# Shaping a minibinder against a bacterial lipocalin-like protein

The starting design is a 74-residue helical minibinder that lays its first and fourth helices against the strands and loops of a bacterial lipocalin-like domain-containing protein.

Target sequence: MSRDLSGKWSGIFNYPHTNPPTAFEADIADLGGSIVGTIHEPDLYSQPPGALIAAAIDGHIEGARISFSKFYDDSIGYADMVVYSGMLSEDGCEISGRWDIPGVWSGSFLMIRPASEPAAADVDTVAERDEPTRG

Starting binder: DEVTLEWMRAMLRLIIAYRYEGISEEEVLEKYKTFVKELKKENPDDDEFVEFLDYFLSDEFLEYFKDQLDILSQ

Modelled complex:
């Protein structure tokens, strides 16, 4: 049974080959499996850089499978719509999968939110406690 | 690609730590470099992957990473 995806998510997507990845923030409303919301990405191509680009998302979750389309407010060329397809992790805190611009190219993405026990204010200790030595 | 996702997850968790946990940009970059160097050591014979990781240790990429941290923190 899928968990409620509503809330803030932090994400990242890559490109094939040498293009560096782009991080983003998402605000999701999960309305009984219908997903709507917004994404903000850094504007790394305009001058001056430093603004956020906004996009809307619309999709659904069915079980652990998540599908949504992203529509940029300032569409340019091949970025009118980007299709995302991924899987929600068992703990409900990660989504990973593929993005696709039909007829152009595709890549991978990942989205993470804090665990549903945010009383664990030290959720990010996992990065610091990546257990490099105790495996 | 599982290794690509592992690398992206590490980068994303460091971005989250910067934005929400208050670790400094300097610490983010040091932890990032350490992670990538360890990943190279674990895969020394995969030349294409080592070359991929070398780009992600380059000054060019590190400046790009810093720019993203600055923009996303606004």
């Amino acid at each position: 049974m899928s968990r409620d995806l509503s809330g803030k998510w932090s994400g990242i997507f890559n490109y094939p080959h040498t293009n560096p990845p782009t991080a983003f923030e998402a605000d999701i409303a999960d309305l009984g499996g219908s997903i709507v919301g917004t994404i903000h990405e850094p504007d790394l191509y305009s001058q001056p850089p430093g603004a956020l680009i906004a996009a809307a998302i619309d999709g659904h979750i069915e079980g652990a499978r998540i599908s949504f389309s992203k529509f940029y407010d300032d569409s340019i060329g091949y970025a009118d719509m980007v299709v995302y397809s991924g899987m929600l992790s068992e703990d409900g805190c990660e989504i990973s999968g593929r993005w696709d611009i039909p007829g152009v190219w595709s890549g991978s993405f990942l989205m993470i939110r804090p665990a549903s026990e945010p009383a664990a204010a030290d959720v990010d200790t996992v990065a610091e406690r990546d257990e490099p030595t105790r495996g | 690609d599982e290794v690509t996702l592992e690398w992206m997850r590490a980068m994303l968790r460091l971005i989250i730590a910067y934005r929400y946990e208050g670790i400094s940009e300097e610490e983010v970059l040091e932890k990032y470099k350490t992670f990538v160097k360890e990943l190279k050591k674990e895969n020394p014979d995969d030349d294409e992957f080592v070359e991929f990781l070398d780009y992600f240790l380059s000054d060019e990429f590190l400046e790009y990473f810093k720019d993203q941290l600055d923009i996303l923190s606004q």

On binder helix 1, M8, M11 and L12 gather around target I12, while R9 and R13 form salt bridges with target E94, and R19 with target E25. On helix 4, F61 and Y64 cover the target's P20–P21 loop, and Q68 hydrogen-bonds to the backbone nearby. Every structure and outcome here is a computational prediction, untested in the laboratory. Each step mutates the template, meaning the best binder so far.

1. What does L5F/Q74K do? It is predicted to leave binding about the same, so the template stays. F5 settles against target S96 and S108, where leucine only grazed the surface, and the terminal K74 hydrogen-bonds to the backbone of target G50. Extra contacts do not automatically make a better design.

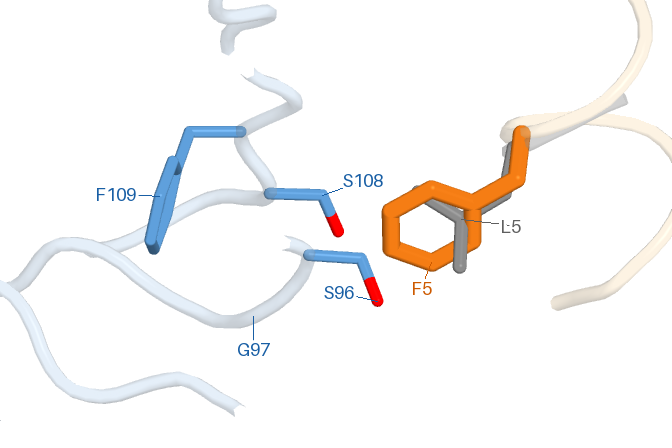
L5F beside target S96, S108 and F109, with the old side chain gray, the new one orange and target residues blue. The close-ups each come from a single predicted structure, whose polar contacts are dashed; some don't hold up in repeat predictions, and the text doesn't count them.

2. How does M11R fare on helix 1? It is predicted to weaken binding sharply. Methionine rests on target I12 and P21, whereas arginine keeps only P21, and binder Y64 loses its hydrogen bond to target T22. A charge probably suits this nonpolar patch poorly.

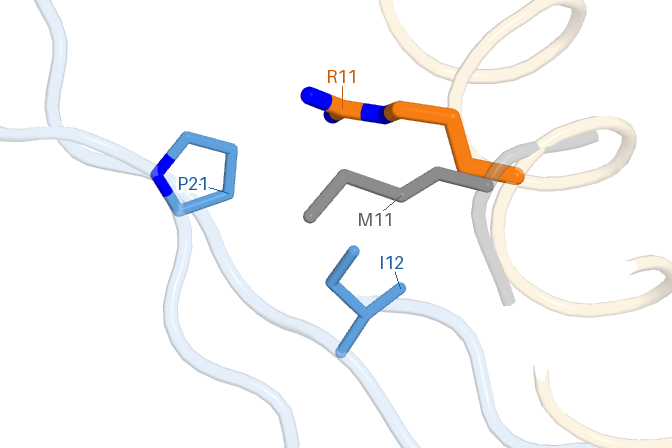
M11R with target I12 and P21.

3. What follows from L12K/Q68I? The pair is predicted to destabilize the complex severely. L12 had nestled among target S10–I12 and L110–I112, and Q68 had bonded to target backbone. The variant cannot be placed reliably, so a buried charge and lost hydrogen bonds are only plausible explanations.

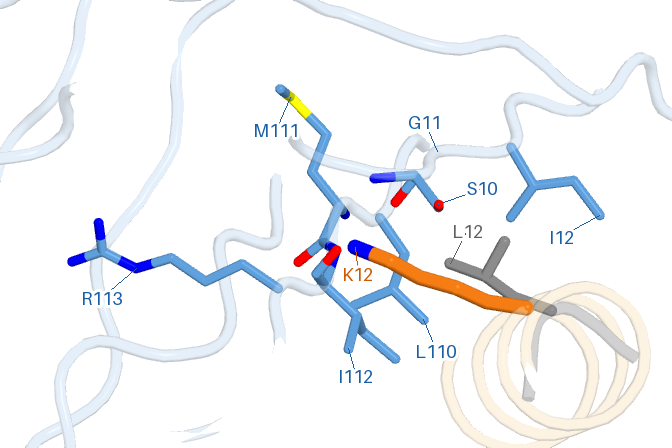
L12K laid onto the earlier design's pose, among target S10–I12 and L110–R113.

4. What about I15R, also on helix 1? This mutation is predicted to strengthen binding, and it enters the template. Isoleucine only brushed target A23. Arginine lies against it, hydrogen-bonds to the backbone of target G11 and F24, and forms a salt bridge with target E25. Its long reach appears to engage polar groups that isoleucine cannot.

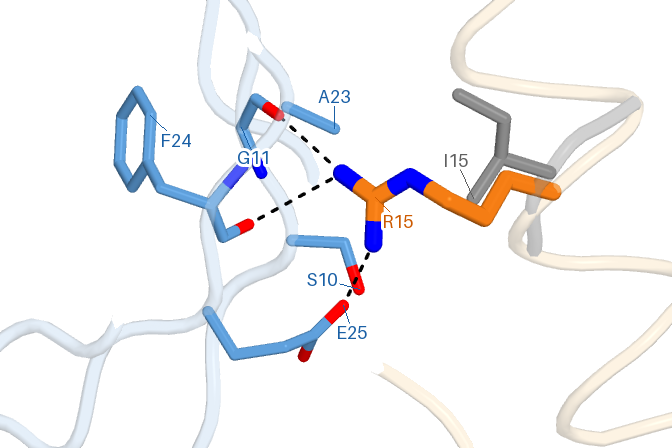
I15R with target G11, A23, F24 and E25.

5. How does L12V/R15T/Y55F/S73A compare? Predicted binding hardly moves, and the template is kept. V12 holds much of leucine's site, T15 gives up arginine's bonds, and F55 and A73 make little or no contact. Binder M8 gains target F109 and L110, which may compensate. R15 is evidently dispensable in this combination.

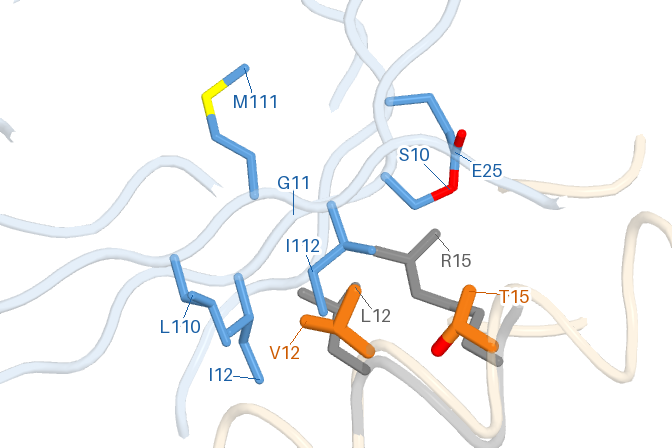
L12V and R15T with target S10–I12, E25 and L110–I112.

6. Where does M8S/M11F/R19H/Y64N lead? The variant is predicted to bind more weakly. S8 hydrogen-bonds to target N14 but gives up target I12 and F13, while F11 trades target P21 for A23. H19 loses the salt bridge to target E25, and N64 retains only target P20. Thinner nonpolar packing is a likely cause, though no single mutation can be blamed.

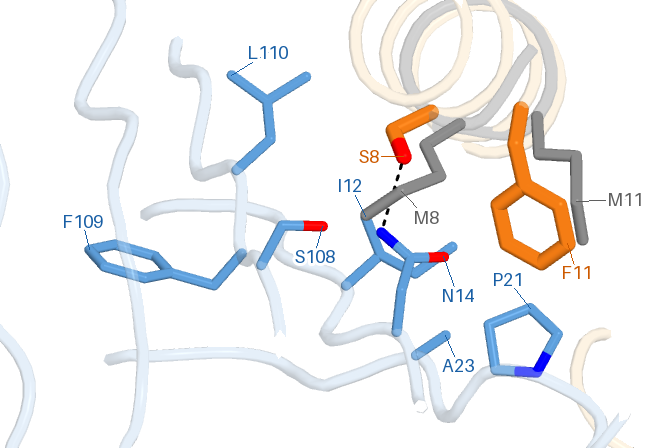
M8S and M11F with target I12, N14, P21, A23 and L110.

7. What is the effect of R15H/Q68F? Together they are predicted to diminish binding. H15 makes no lasting contact, and F68 touches target A23 but lacks glutamine's hydrogen bonds to the backbone of target P21 and A23. Losing polar anchors on both helices probably accounts for the decline.

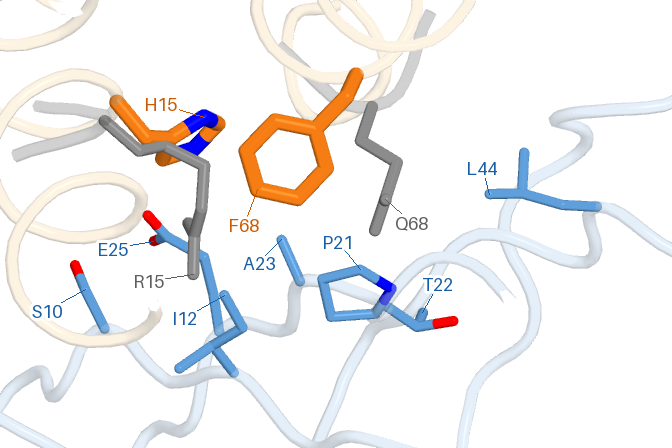
Q68F and R15H with target P21, A23, E25 and L44.

8. How does the complex respond to R13K/R19L? The pair is predicted to stabilize it, and both mutations are carried forward. K13 rests on target I112 as arginine did. L19 gives up a salt bridge with target E25 but also removes a positive charge near target K8, and binder I71 gains target A23–E25. Relief of repulsion may help, although neither mutation is tested alone.

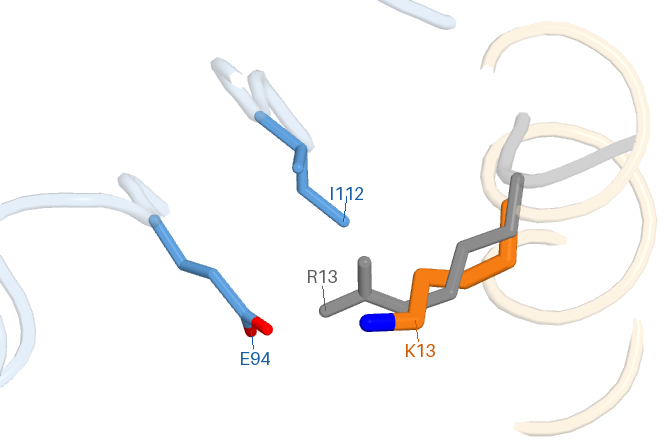
R13K with target E94 and I112.

9. What happens with R15G/L19A? Binding is predicted to weaken greatly. Glycine erases arginine's bonds to target G11, F24 and E25, and A19 loses the light touch leucine had there. Glycine also tends to loosen helices, which may add to the cost.

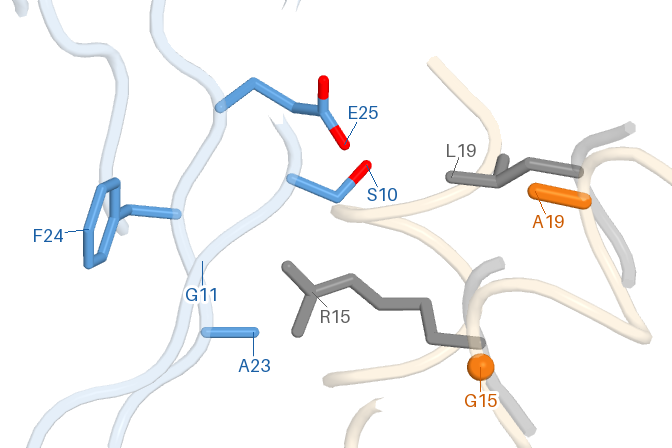
R15G and L19A with target S10, G11 and A23–E25.

10. And M11E/F52G/F56N/Y64H? This set is predicted to destabilize the complex markedly. E11 puts a charge against target I12, N56 leaves target P20, and H64 loses tyrosine's packing and hydrogen bond at target P21. Position 52 has no lasting target contact, but glycine there could unsettle binder helix 3.

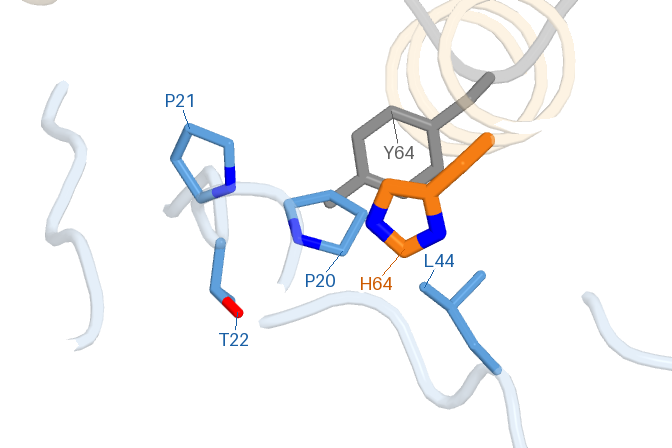
Y64H with target P20, P21, T22 and L44.

11. What comes of L12V/E48D? Predicted binding is essentially unchanged, and neither mutation is adopted here. V12 keeps all of leucine's target partners except M111, and position 48 on helix 3 stays off the interface. The site around binder position 12 seems to accept a smaller nonpolar side chain.

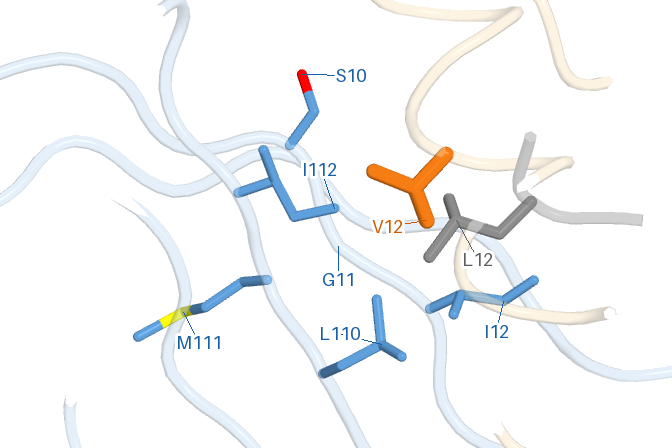
L12V among target S10–I12 and L110–I112.

12. How does L5F/M11V/R15K/Y20R turn out? It is predicted to bind far more weakly. Yet F5 meets target S96, V11 still touches target I12, K15 preserves arginine's polar bonds, and R20 adds bonds to target K8, S10 and E25. Binder I71 does lose target A23–E25, but the contacts do not readily explain so large a drop.

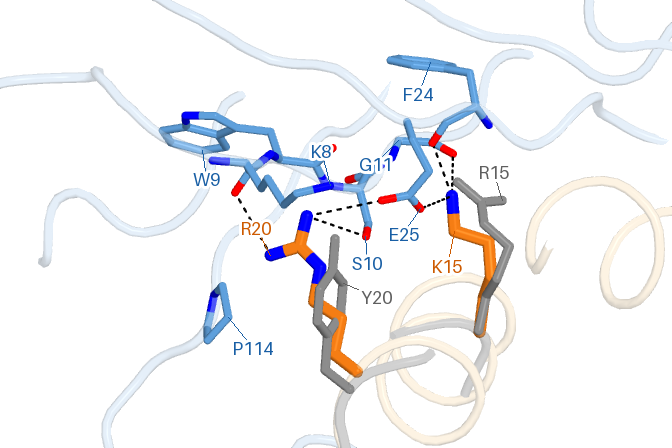
R15K and Y20R near target K8, S10, E25 and P114, with the old binder laid onto the new pose.

13. What does W7T/K13M/I71Y/Q74W bring? The combination is predicted to diminish binding. T7 leaves target P21, and Y71 keeps target P42 and L52 but loses A23–E25. M13 stays on target I112, and W74 finds no steady partner. Binder R15 also loses its hydrogen bonds to target backbone, so part of the cost may be indirect.

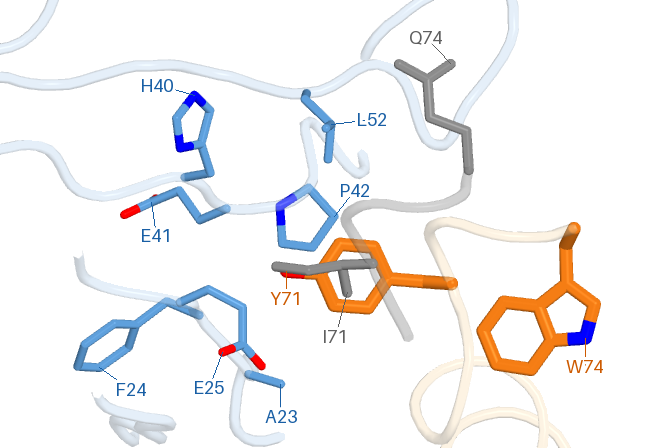
I71Y and Q74W with target A23–E25, P42 and L52.

14. What about T34E, on helix 2? It is predicted to weaken binding. Neither side chain holds a target contact, yet binder R15 loses its hydrogen bonds to target G11 and F24, and binder Y20 leaves target P114. The mutation may shift how the binder sits, by a route the contacts do not reveal.

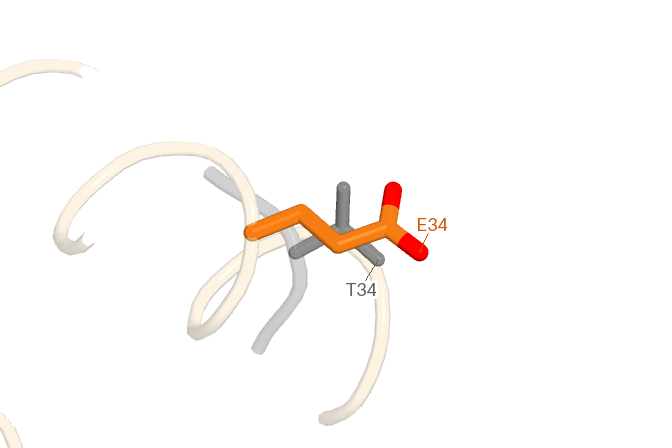
T34E, with no target residue close enough to be drawn.

15. How does F61L play out on helix 4? The complex is predicted to be strongly destabilized. Leucine still touches target P20, but binder Y64 loses its packing against target P21, and binder I71 slips off target A23 and F24. The aromatic ring may help position the whole helix.

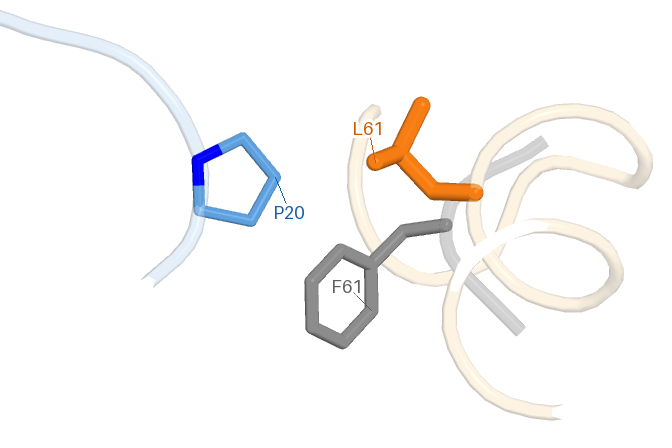
F61L beside target P20.

16. What does L5M do alone? It is predicted to make no appreciable difference to binding, and the template stands. Both side chains merely skim the target near S108, as befits a position at the edge of the interface.

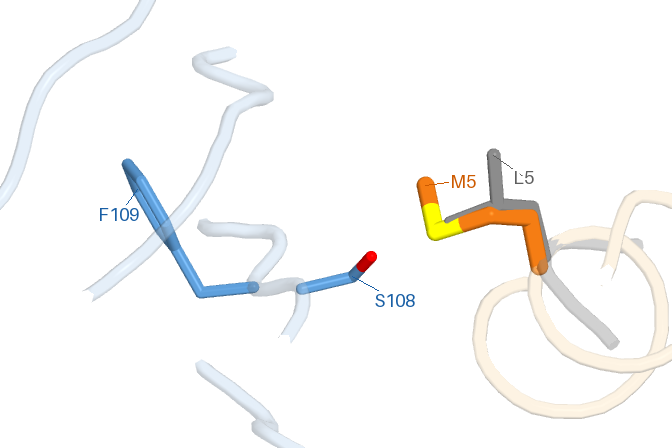
L5M with target S108 and F109.

17. How does D1S/L5M/W7V/L12V fare? It is predicted to boost binding and becomes the template. M5 now rests on target L110, V12 keeps most of leucine's site, V7 releases target P21, and position 1 remains out of contact. Binder F61 gains target P21, and binder L72 gains target A23. L5M alone and L12V with other partners changed little, so the gain may come from D1S, W7V or the combination.

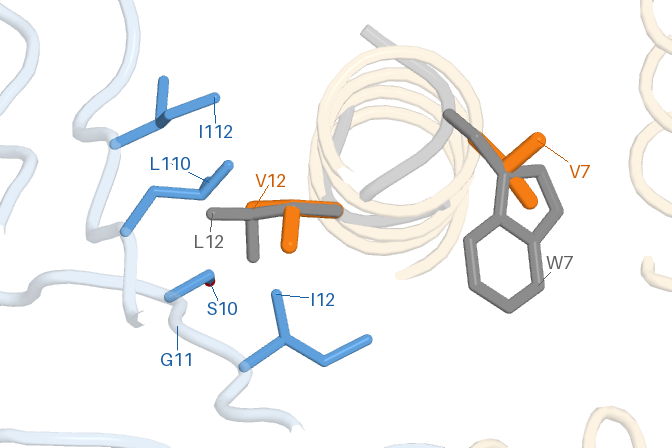
L12V and W7V with target S10–I12, L110 and I112, the old binder laid onto the new pose.

The best design is that of step 17. It carries D1S/L5M/W7V/L12V/R13K/I15R/R19L and is predicted to bind far more tightly than the start, with a confidently modelled interface.

Final binder: SEVTMEVMRAMVKLRIAYLYEGISEEEVLEKYKTFVKELKKENPDDDEFVEFLDYFLSDEFLEYFKDQLDILSQ

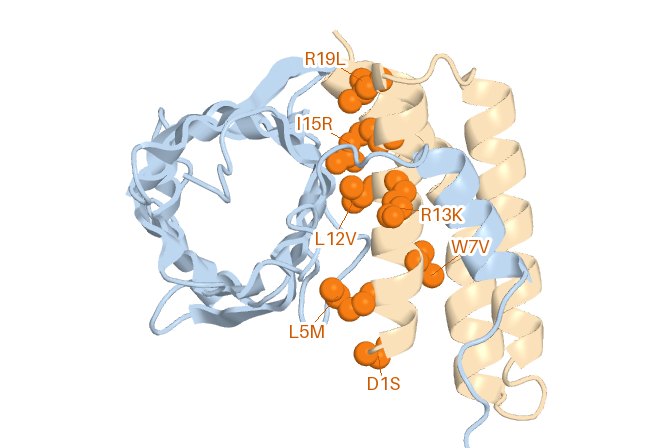
The final complex, with the target pale blue, the binder pale orange and side chains that differ from the start as orange spheres.

The predictions favor a nonpolar face on binder helix 1 over target I12, L110 and I112, with methionine at positions 8 and 11 and valine or leucine at 12. Beside it, arginine at 15 reaches target backbone and E25, and is the only gain traced to a single mutation. Leucine at 19, near target K8, is favored together with lysine at 13. In the final model, binder K13 and K31 pair with target D122 and D124, while binder L14 and F35 cover V123 on the same target helix.

On binder helix 4, the predictions favor aromatic F61 and Y64 over target P20 and P21, a hydrogen-bonding glutamine at 68 by target A23, and nonpolar I71 and L72 around target P42. They argue against a charge at binder position 11 and probably 12, against exchanging F61 for leucine, and against glutamate at 34. Glycine or histidine at 15 and replacements for Y64 or Q68 also look best avoided, though that evidence comes only from combined mutations.